The site on this acylphosphatase, from Betaproteobacteria, posed a mixed chemical problem. An exposed tryptophan lay among charged side chains and open stretches of loop backbone, so a binder had to cover hydrophobic surface while satisfying the polar groups around it. The binder was an antibody Fv, numbered here sequentially along each chain rather than by an antibody convention. All structures and effects on binding were computational judgments of a predicted interface, and none was measured.

Target sequence: MATSERVCRHLSIHGRVQGVWYRESMRQFAESRAITGWVRNRMDGSVEAMVQGAPEAVEAIIRWAHRGPEAAQVDRVDVSAGDGDFPTFEKRTTG

Starting Fv: VH: QVQLVQSGGGVVQPRRSLRLSCAASGFTISDSQMHWVRQAPGKGLEWVAVITGKRKYKYYADSVKGRFTVSRDNSKNTLYLQMNSLRAEDTSVYYCARVPPKLDAPLPNPTMFDTWGQGTLVTVSS VL: QPVLTQPPSASGSPGQRVTISCSGSSSNIGRNFVNWYQQLPGTAPKLLIYSNNKRASGVPDRFSGSKSGTSASLAISGLQSEDEAVYYCAANDDDSDEPNVFGGGTKLTVL

Here is the predicted structure of the unmutated complex.
Amino acid sequence: MATSERVCRHLSIHGRVQGVWYRESMRQFAESRAITGWVRNRMDGSVEAMVQGAPEAVEAIIRWAHRGPEAAQVDRVDVSAGDGDFPTFEKRTTG
Amino acid sequence: QVQLVQSGGGVVQPRRSLRLSCAASGFTISDSQMHWVRQAPGKGLEWVAVITGKRKYKYYADSVKGRFTVSRDNSKNTLYLQMNSLRAEDTSVYYCARVPPKLDAPLPNPTMFDTWGQGTLVTVSS
Amino acid sequence: QPVLTQPPSASGSPGQRVTISCSGSSSNIGRNFVNWYQQLPGTAPKLLIYSNNKRASGVPDRFSGSKSGTSASLAISGLQSEDEAVYYCAANDDDSDEPNVFGGGTKLTVL
């Protein structure tokens, strides 16, 4: 039985994940599943994200994140508890 | 051996639609990223859209989002660009272009267009 | 202005060497491969150099590419009249919503 709870997770995504439409692809996935949060490039070459939504949707975007878009080569996704309350899903500037 | 042959251009009034075609031979179109790049008369190259290989991700330039749709028909080995709500500034030669399959090229290199179509002129004028 | 900046024109005499610059930033040239295209008058662009310094099939070795920091350079030695064309650099920009970026193009005239 699925709950109506909203969960939030922080992702740190490593590999060849920049310059491959990773952020835009995550935004498209998030939009299709009513996921909110954000995604950004990091200066160390990784991608960082916060994903919030229904437990099943958040689980799905995490599975997707391990593969990424077709051009990406994802080596590792570090998942931890997230926080915040996000009305939309946004792409953020590099930081 | 690898070829892209384009069709479907022409002269059209503003707010109307056109569909461009780009027929591929010498490779399986679903194995490659397929792009549209345009060039306004006397101007430089501007990236327009892409459809990726098996998983069919689609990305668009901001100037065409919501108006243009990239697609392909694998059974016909053909790429399409549906252009709706055309504007005068869409007047360009439109090229289709291939990024080679992963096995044939270093990755990631999504601006490595190793094969281009001959170009199709679209003129939007009243 | 294009994100990648090229001089709008260049010129040289037959047999000489010419270089064409392409200036970008840490989010594009600084992190990503640079490709170069040759567009002869009235024709589609043709891949000339890929992955910063690799020549495409059939491209003579008098064409060479290089990259340093956030800038790239195309060099043409032994200049010939058939080299008269427009040359474009291209790279991804990691921070852009439109990551596929071309330079504005450099028209090379052979004197």

In the starting model, heavy-chain CDR-H2 met the target's Gly68–Glu70 loop and the helix bearing Glu24, Ser25 and Gln28. Light-chain CDR-L3 lay along the target's Gln18 and Gly19 and reached Asn41, Lys91 and Thr94. Both chains touched the target's Trp21. Each mutant was built on, and compared with, the best design so far, called the incumbent.

Given heavy-chain G53N + R55F, the Fv was predicted to bind the target worse. Both CDR-H2 positions kept their backbone hydrogen bonds to the target's Glu70. Phe55 rested against the target's Arg67 and removed a close pairing of positive charges, but it could not replace the hydrogen bond from Arg55 to the target's Gly68 backbone. Light-chain contacts with the target's Gln18 also disappeared. The lost Gly68 bond may have mattered, though the two mutations could not be separated.

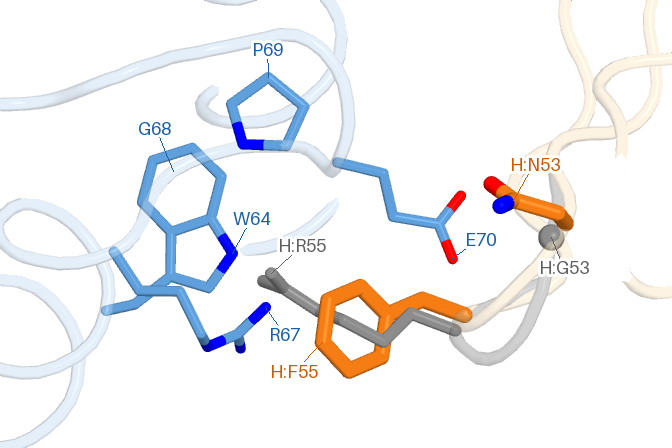
Heavy-chain G53N + R55F beside the target's Arg67, Gly68 and Glu70, with old side chains in gray, new ones in orange and target residues in blue. These views use one predicted model apiece and draw its polar contacts as dashes; the discussion ignores those that don't recur across predictions.

Heavy-chain Y59F was flagged for a predicted loss of affinity. In CDR-H2, Tyr59 had lain against the target's Trp21, Glu24 and Ser25, hydrogen-bonding to the serine. Phenylalanine kept the packing and added Gln28, but lost that bond. The hydroxyl was apparently worth more than the extra contact.

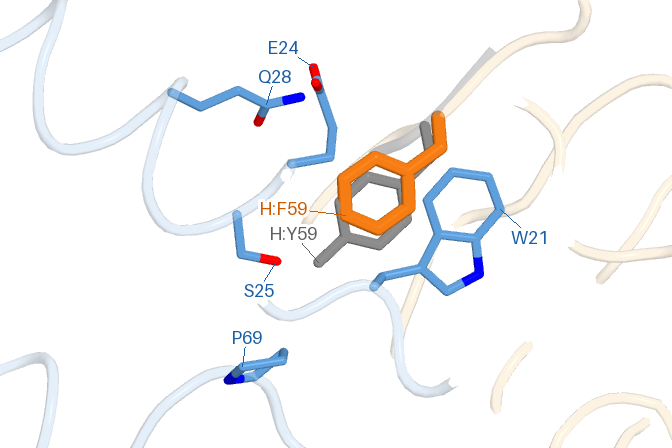
Heavy-chain Y59F with the target's Trp21, Glu24, Ser25 and Gln28.

Heavy-chain Y59H + light-chain D94H was a large predicted loss for binding. The complex could not be placed reliably, so there were no new contacts to read. The mutant had replaced both the tyrosine on the target's Trp21 and a CDR-L3 aspartate that engaged the target's Gln18, Gly19, Arg23 and Asn41. Either change could have been responsible.

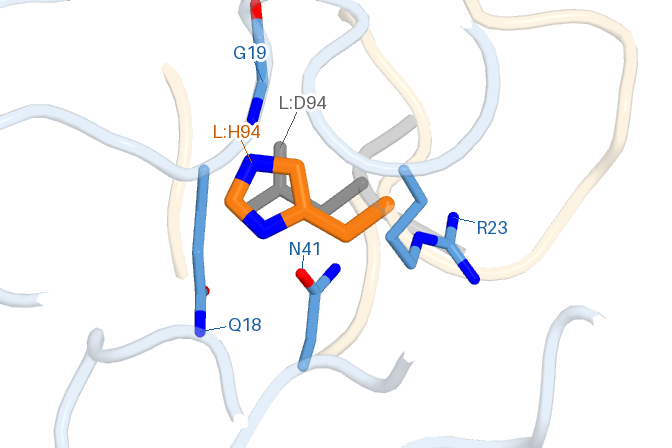
Light-chain D94H with the target's Gln18, Gly19, Arg23 and Asn41.

On evaluation, heavy-chain R55W + light-chain R31N was expected to bind more weakly than the incumbent. Trp55 spread over the target's Arg67, Pro69 and Glu70 and kept the backbone bond to Glu70, but gave up the one to Gly68. In CDR-L1, the shorter Asn31 lost the arginine's hydrogen bond to the target's Gln18 and found no lasting partner. Broader aromatic contact did not seem to repay these polar losses.

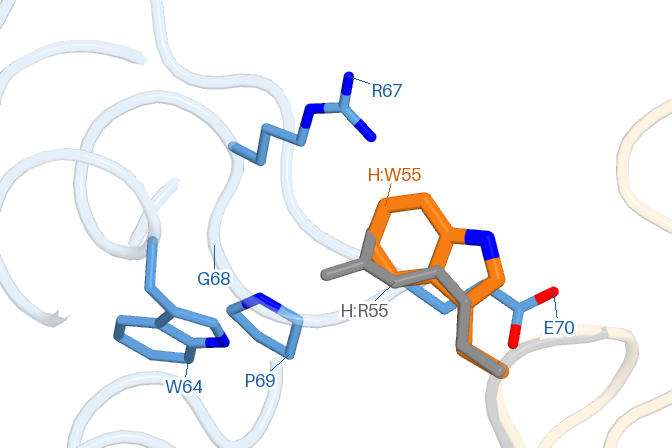
Heavy-chain R55W with the target's Arg67, Gly68, Pro69 and Glu70.

The predicted outcome for heavy-chain L107F + light-chain D95L was a gain, and this mutant became the incumbent. In CDR-H3, Leu107 had only grazed the target's Arg16, and Phe107 made no consistent contact. In CDR-L3, Leu95 exchanged a hydrogen bond to the target's Thr94 for packing against Asn41 and Thr94. Nearby, light-chain Asp94 formed a backbone-to-backbone hydrogen bond with the target's Gly19, and light-chain Pro99 also settled against that glycine. Light-chain Asp94 lost its bond to the target's Arg23, and Asp97 its salt bridge to the target's Lys91. The contacts suggested a better-seated CDR-L3, but this pair alone could not assign the credit.

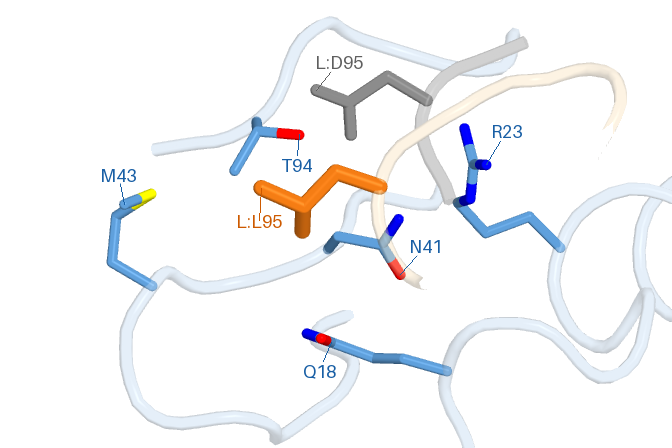
Light-chain D95L with the target's Arg23, Asn41 and Thr94.

With light-chain P99L, the Fv was expected to bind far worse. Leucine kept this CDR-L3 position's contacts with the target's Gly19 and Trp21 and added Val20. Heavy-chain packing increased and the salt bridge to the target's Lys91 returned, yet light-chain Asp94 lost its backbone pairing with Gly19. Proline restricts the backbone, and it may have held the loop in the shape that pairing needed.

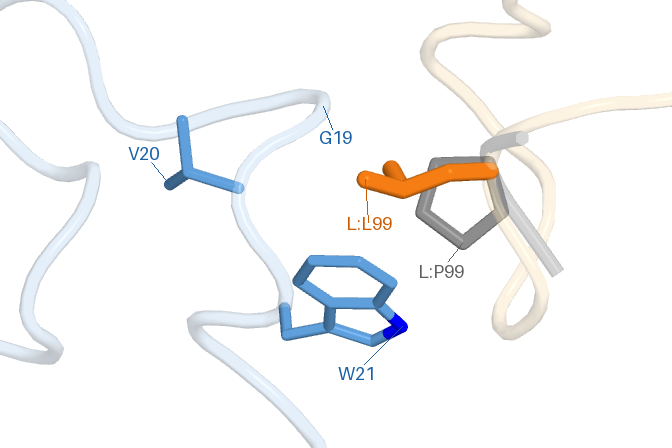
Light-chain P99L with the target's Gly19, Val20 and Trp21.

Light-chain L95F drew a flag for a large predicted drop in affinity. The ring still touched the target's Thr94 but met Met43 in place of Asn41. Heavy-chain Phe107 reached the target's Arg16, while the backbone pairing with Gly19 broke again. Hydrophobicity alone was evidently insufficient, and the larger, flat side chain probably displaced CDR-L3.

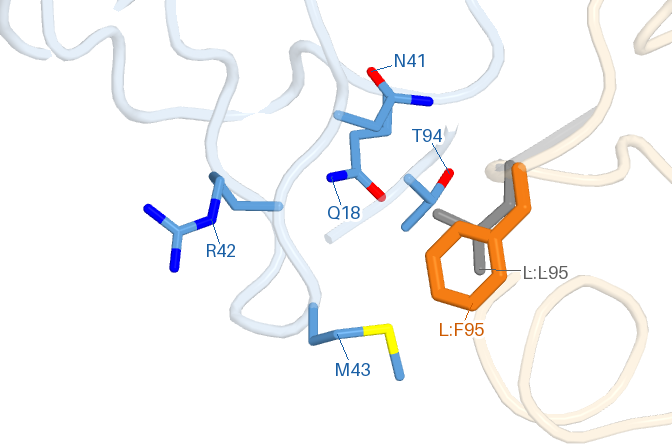
Light-chain L95F with the target's Asn41, Met43 and Thr94.

Heavy-chain Y59S + light-chain D94Q was, by prediction, a severe loss for binding. No dependable arrangement of the complex emerged. Serine removed the ring that had covered the target's Trp21 and Glu24, and glutamine lengthened a side chain beside the target's Gln18 and Gly19. Both were plausible liabilities, but their shares remained unknown.

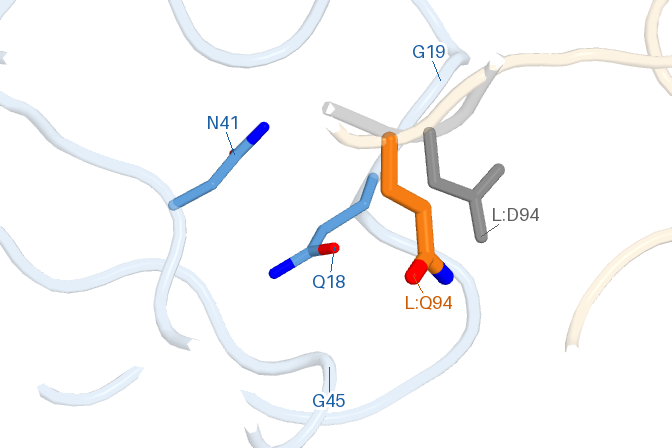
Light-chain D94Q with the target's Gln18, Gly19 and Asn41.

Light-chain D94E was evaluated, and it bound far more weakly than the incumbent in the prediction. Glutamate kept the charge, the contact with the target's Gln18 and the backbone bond to Asn41, but lost the pairing with Gly19. Light-chain Leu95 also left the target's Asn41, and heavy-chain Tyr57 left Ser25, although the Lys91 salt bridge came back. A single extra methylene seemed too much here, consistent with the results of the mutants carrying histidine or glutamine at this position.

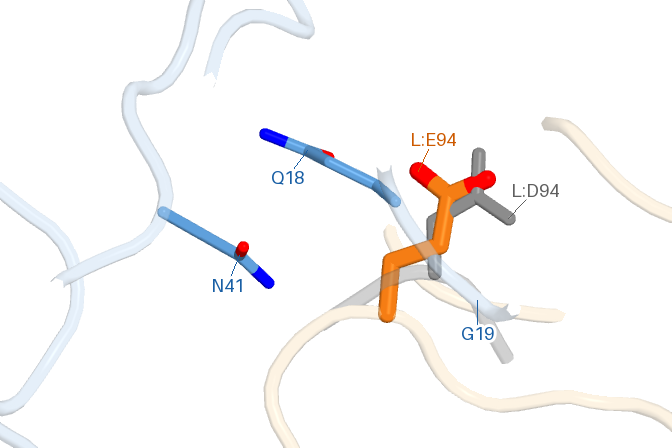
Light-chain D94E with the target's Gln18, Gly19 and Asn41.

Against the incumbent, the computed outcome for heavy-chain R55E was a loss. Glutamate turned the like-charge pairing with the target's Arg67 into a salt bridge, and heavy-chain Lys102 gained a bond to the target's Glu70 backbone. However, the arginine's Gly68 bond and its packing against Arg67 and Glu70 were gone. Heavy-chain Thr52 also lost its bond to Glu70, and Tyr57 its contact with the target's Pro69. Fit along this loop appeared to count for more than matching one charge.

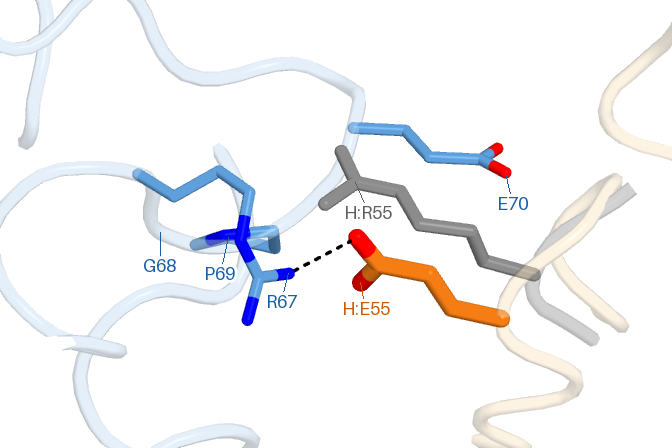
Heavy-chain R55E with the target's Arg67, Gly68, Pro69 and Glu70.

Given light-chain N92T + D94N, the Fv was predicted to bind better, and both mutations passed into the new incumbent. In CDR-L3, Thr92 lay against the target's Gly19, where asparagine had hydrogen-bonded to the backbone. Asn94 kept the aspartate's contacts with the target's Gln18, Gly19 and Asn41 at nearly the same size. Negative charge was therefore dispensable at position 94. Snugger packing or easier burial of a neutral amide might have helped, but neither mutation was tested alone.

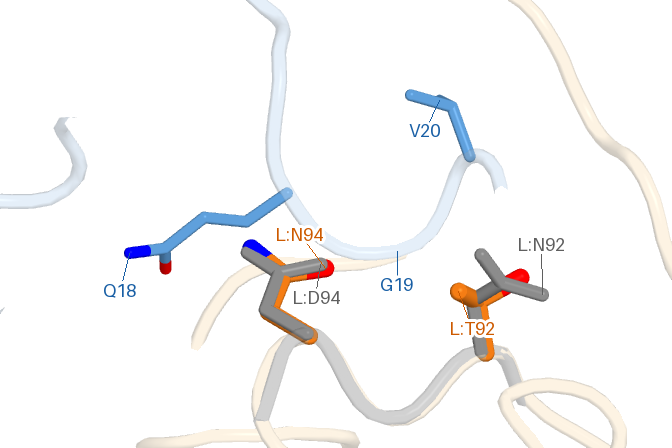
Light-chain N92T + D94N with the target's Gln18, Gly19 and Val20.

The flag on heavy-chain K54N + R55S was a predicted loss of affinity. Both original residues had made backbone hydrogen bonds to the target's Glu70, whereas Asn54 only brushed it and Ser55 had no persistent contact with the target. Heavy-chain Thr52 and Gly53 lost their Glu70 bonds too, and light-chain Leu95 left the target's Thr94. The pair seemed to loosen the whole CDR-H2 grip on that glutamate.

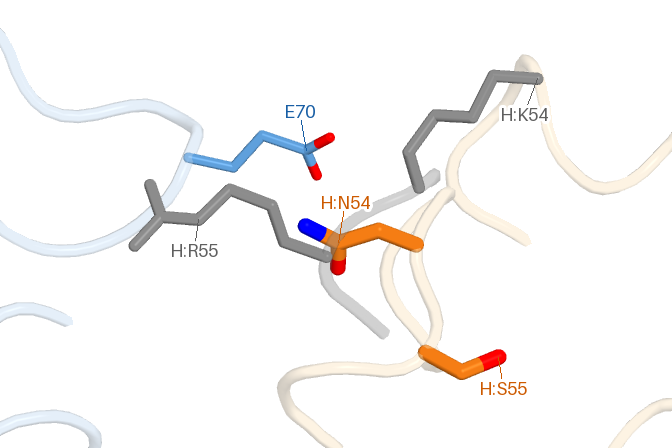
Heavy-chain K54N + R55S with the target's Glu70, the old binder overlaid on the new pose.

Light-chain L95D was a modelled loss for binding. Restoring the aspartate brought back its hydrogen bond to the target's Thr94, along with the light-chain links to Arg23 and Lys91. It cost the leucine's packing and the backbone pairing between light-chain Asn94 and the target's Gly19. This single reversal showed that leucine was favored in its own right, supporting its part in the earlier gain.

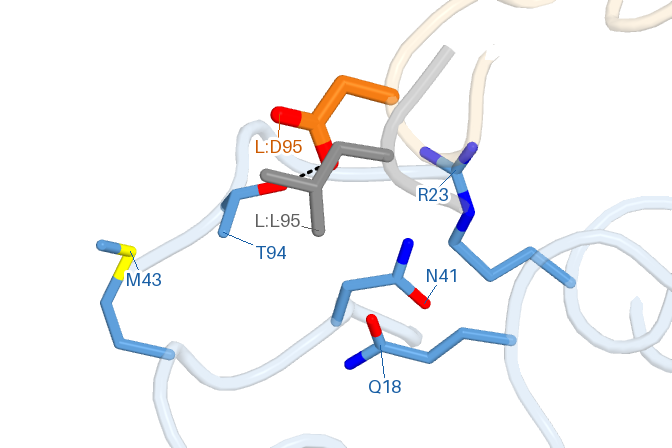
Light-chain L95D with the target's Arg23, Asn41 and Thr94.

Once evaluated, heavy-chain Q33F was expected to bind more strongly than the incumbent, which it replaced. In CDR-H1, Gln33 had made only glancing contact with the target's Ala71. Phenylalanine lay against both Glu70 and Ala71, with no reported loss elsewhere. The ring probably filled underused space against the alanine methyl group and the nonpolar stem of the glutamate.

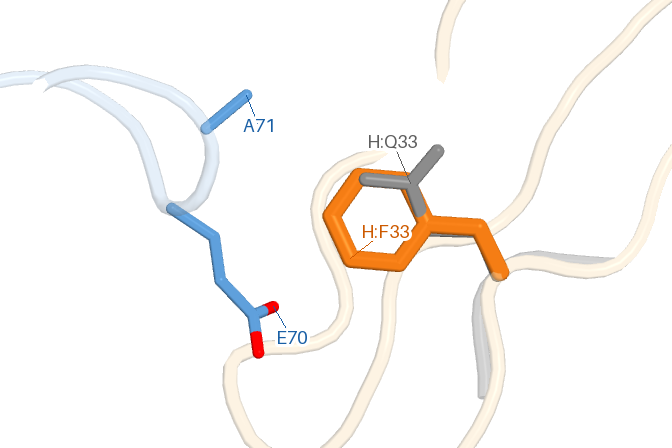
Heavy-chain Q33F with the target's Glu70 and Ala71.

The predicted outcome for heavy-chain P106G + light-chain L95K, relative to the incumbent, was a loss. In CDR-H3, Gly106 made a backbone bond to the target's Arg16, where proline had had no stable contact. Lys95 still touched the target's Thr94 and gained a backbone bond to Arg23, but left Asn41. Once more the Lys91 salt bridge returned as the Gly19 pairing broke. This resembled the other replacements of Leu95, although added flexibility from the glycine could also have contributed.

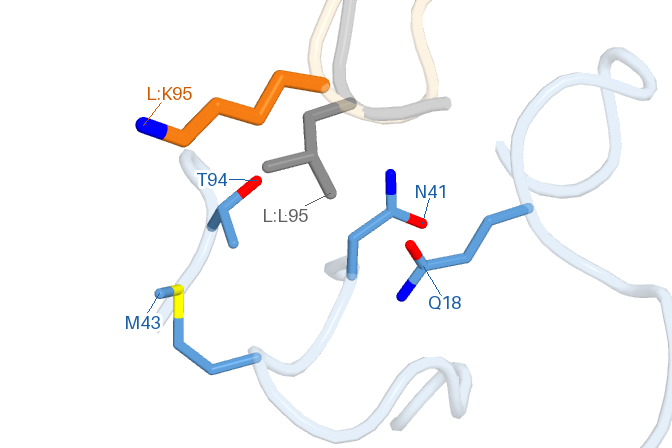
Light-chain L95K with the target's Gln18, Asn41, Met43 and Thr94.

The best design overall carried heavy-chain Q33F + L107F and light-chain N92T + D94N + D95L. Its interface was modelled with confidence, and it was predicted to bind far better than the starting Fv.

Final Fv: VH: QVQLVQSGGGVVQPRRSLRLSCAASGFTISDSFMHWVRQAPGKGLEWVAVITGKRKYKYYADSVKGRFTVSRDNSKNTLYLQMNSLRAEDTSVYYCARVPPKLDAPFPNPTMFDTWGQGTLVTVSS VL: QPVLTQPPSASGSPGQRVTISCSGSSSNIGRNFVNWYQQLPGTAPKLLIYSNNKRASGVPDRFSGSKSGTSASLAISGLQSEDEAVYYCAATDNLSDEPNVFGGGTKLTVL

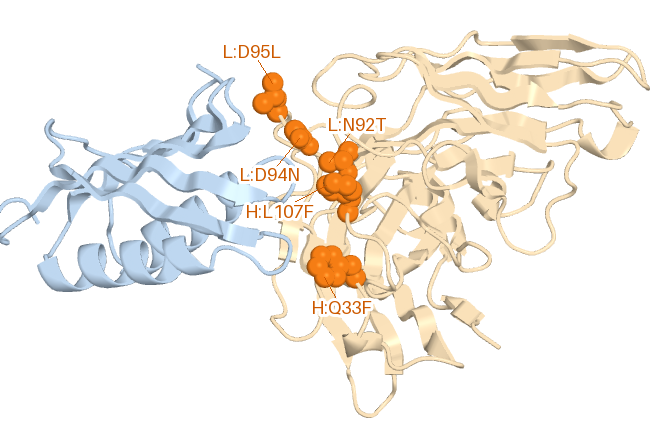
The whole final complex, with the target in pale blue, the binder in pale orange and side chains that differ from the start as orange spheres.

Taken together, the predictions favored a binder that held two of the target's loops, at Gly19 and at Glu70, while covering Trp21. On the heavy chain, they favored tyrosine at 59, with its ring on Trp21 and its hydroxyl on Ser25, and phenylalanine at 33 against Glu70 and Ala71. They also favored intact hydrogen bonding from heavy-chain residues 52–55 to Glu70. Arg55 was preferred despite the target's nearby Arg67, and no replacement tried kept its bond to Gly68.

On the light chain, the predictions favored a short side chain at 94, best as asparagine together with Thr92, plus leucine at 95 and proline at 99. They disfavored longer residues at 94, aromatic or charged ones at 95, and the swap of Pro99 for leucine. Above all, they argued against giving up the backbone pairing with the target's Gly19: every mutant seen to break it fared worse, even when it gained packing or a salt bridge to Lys91.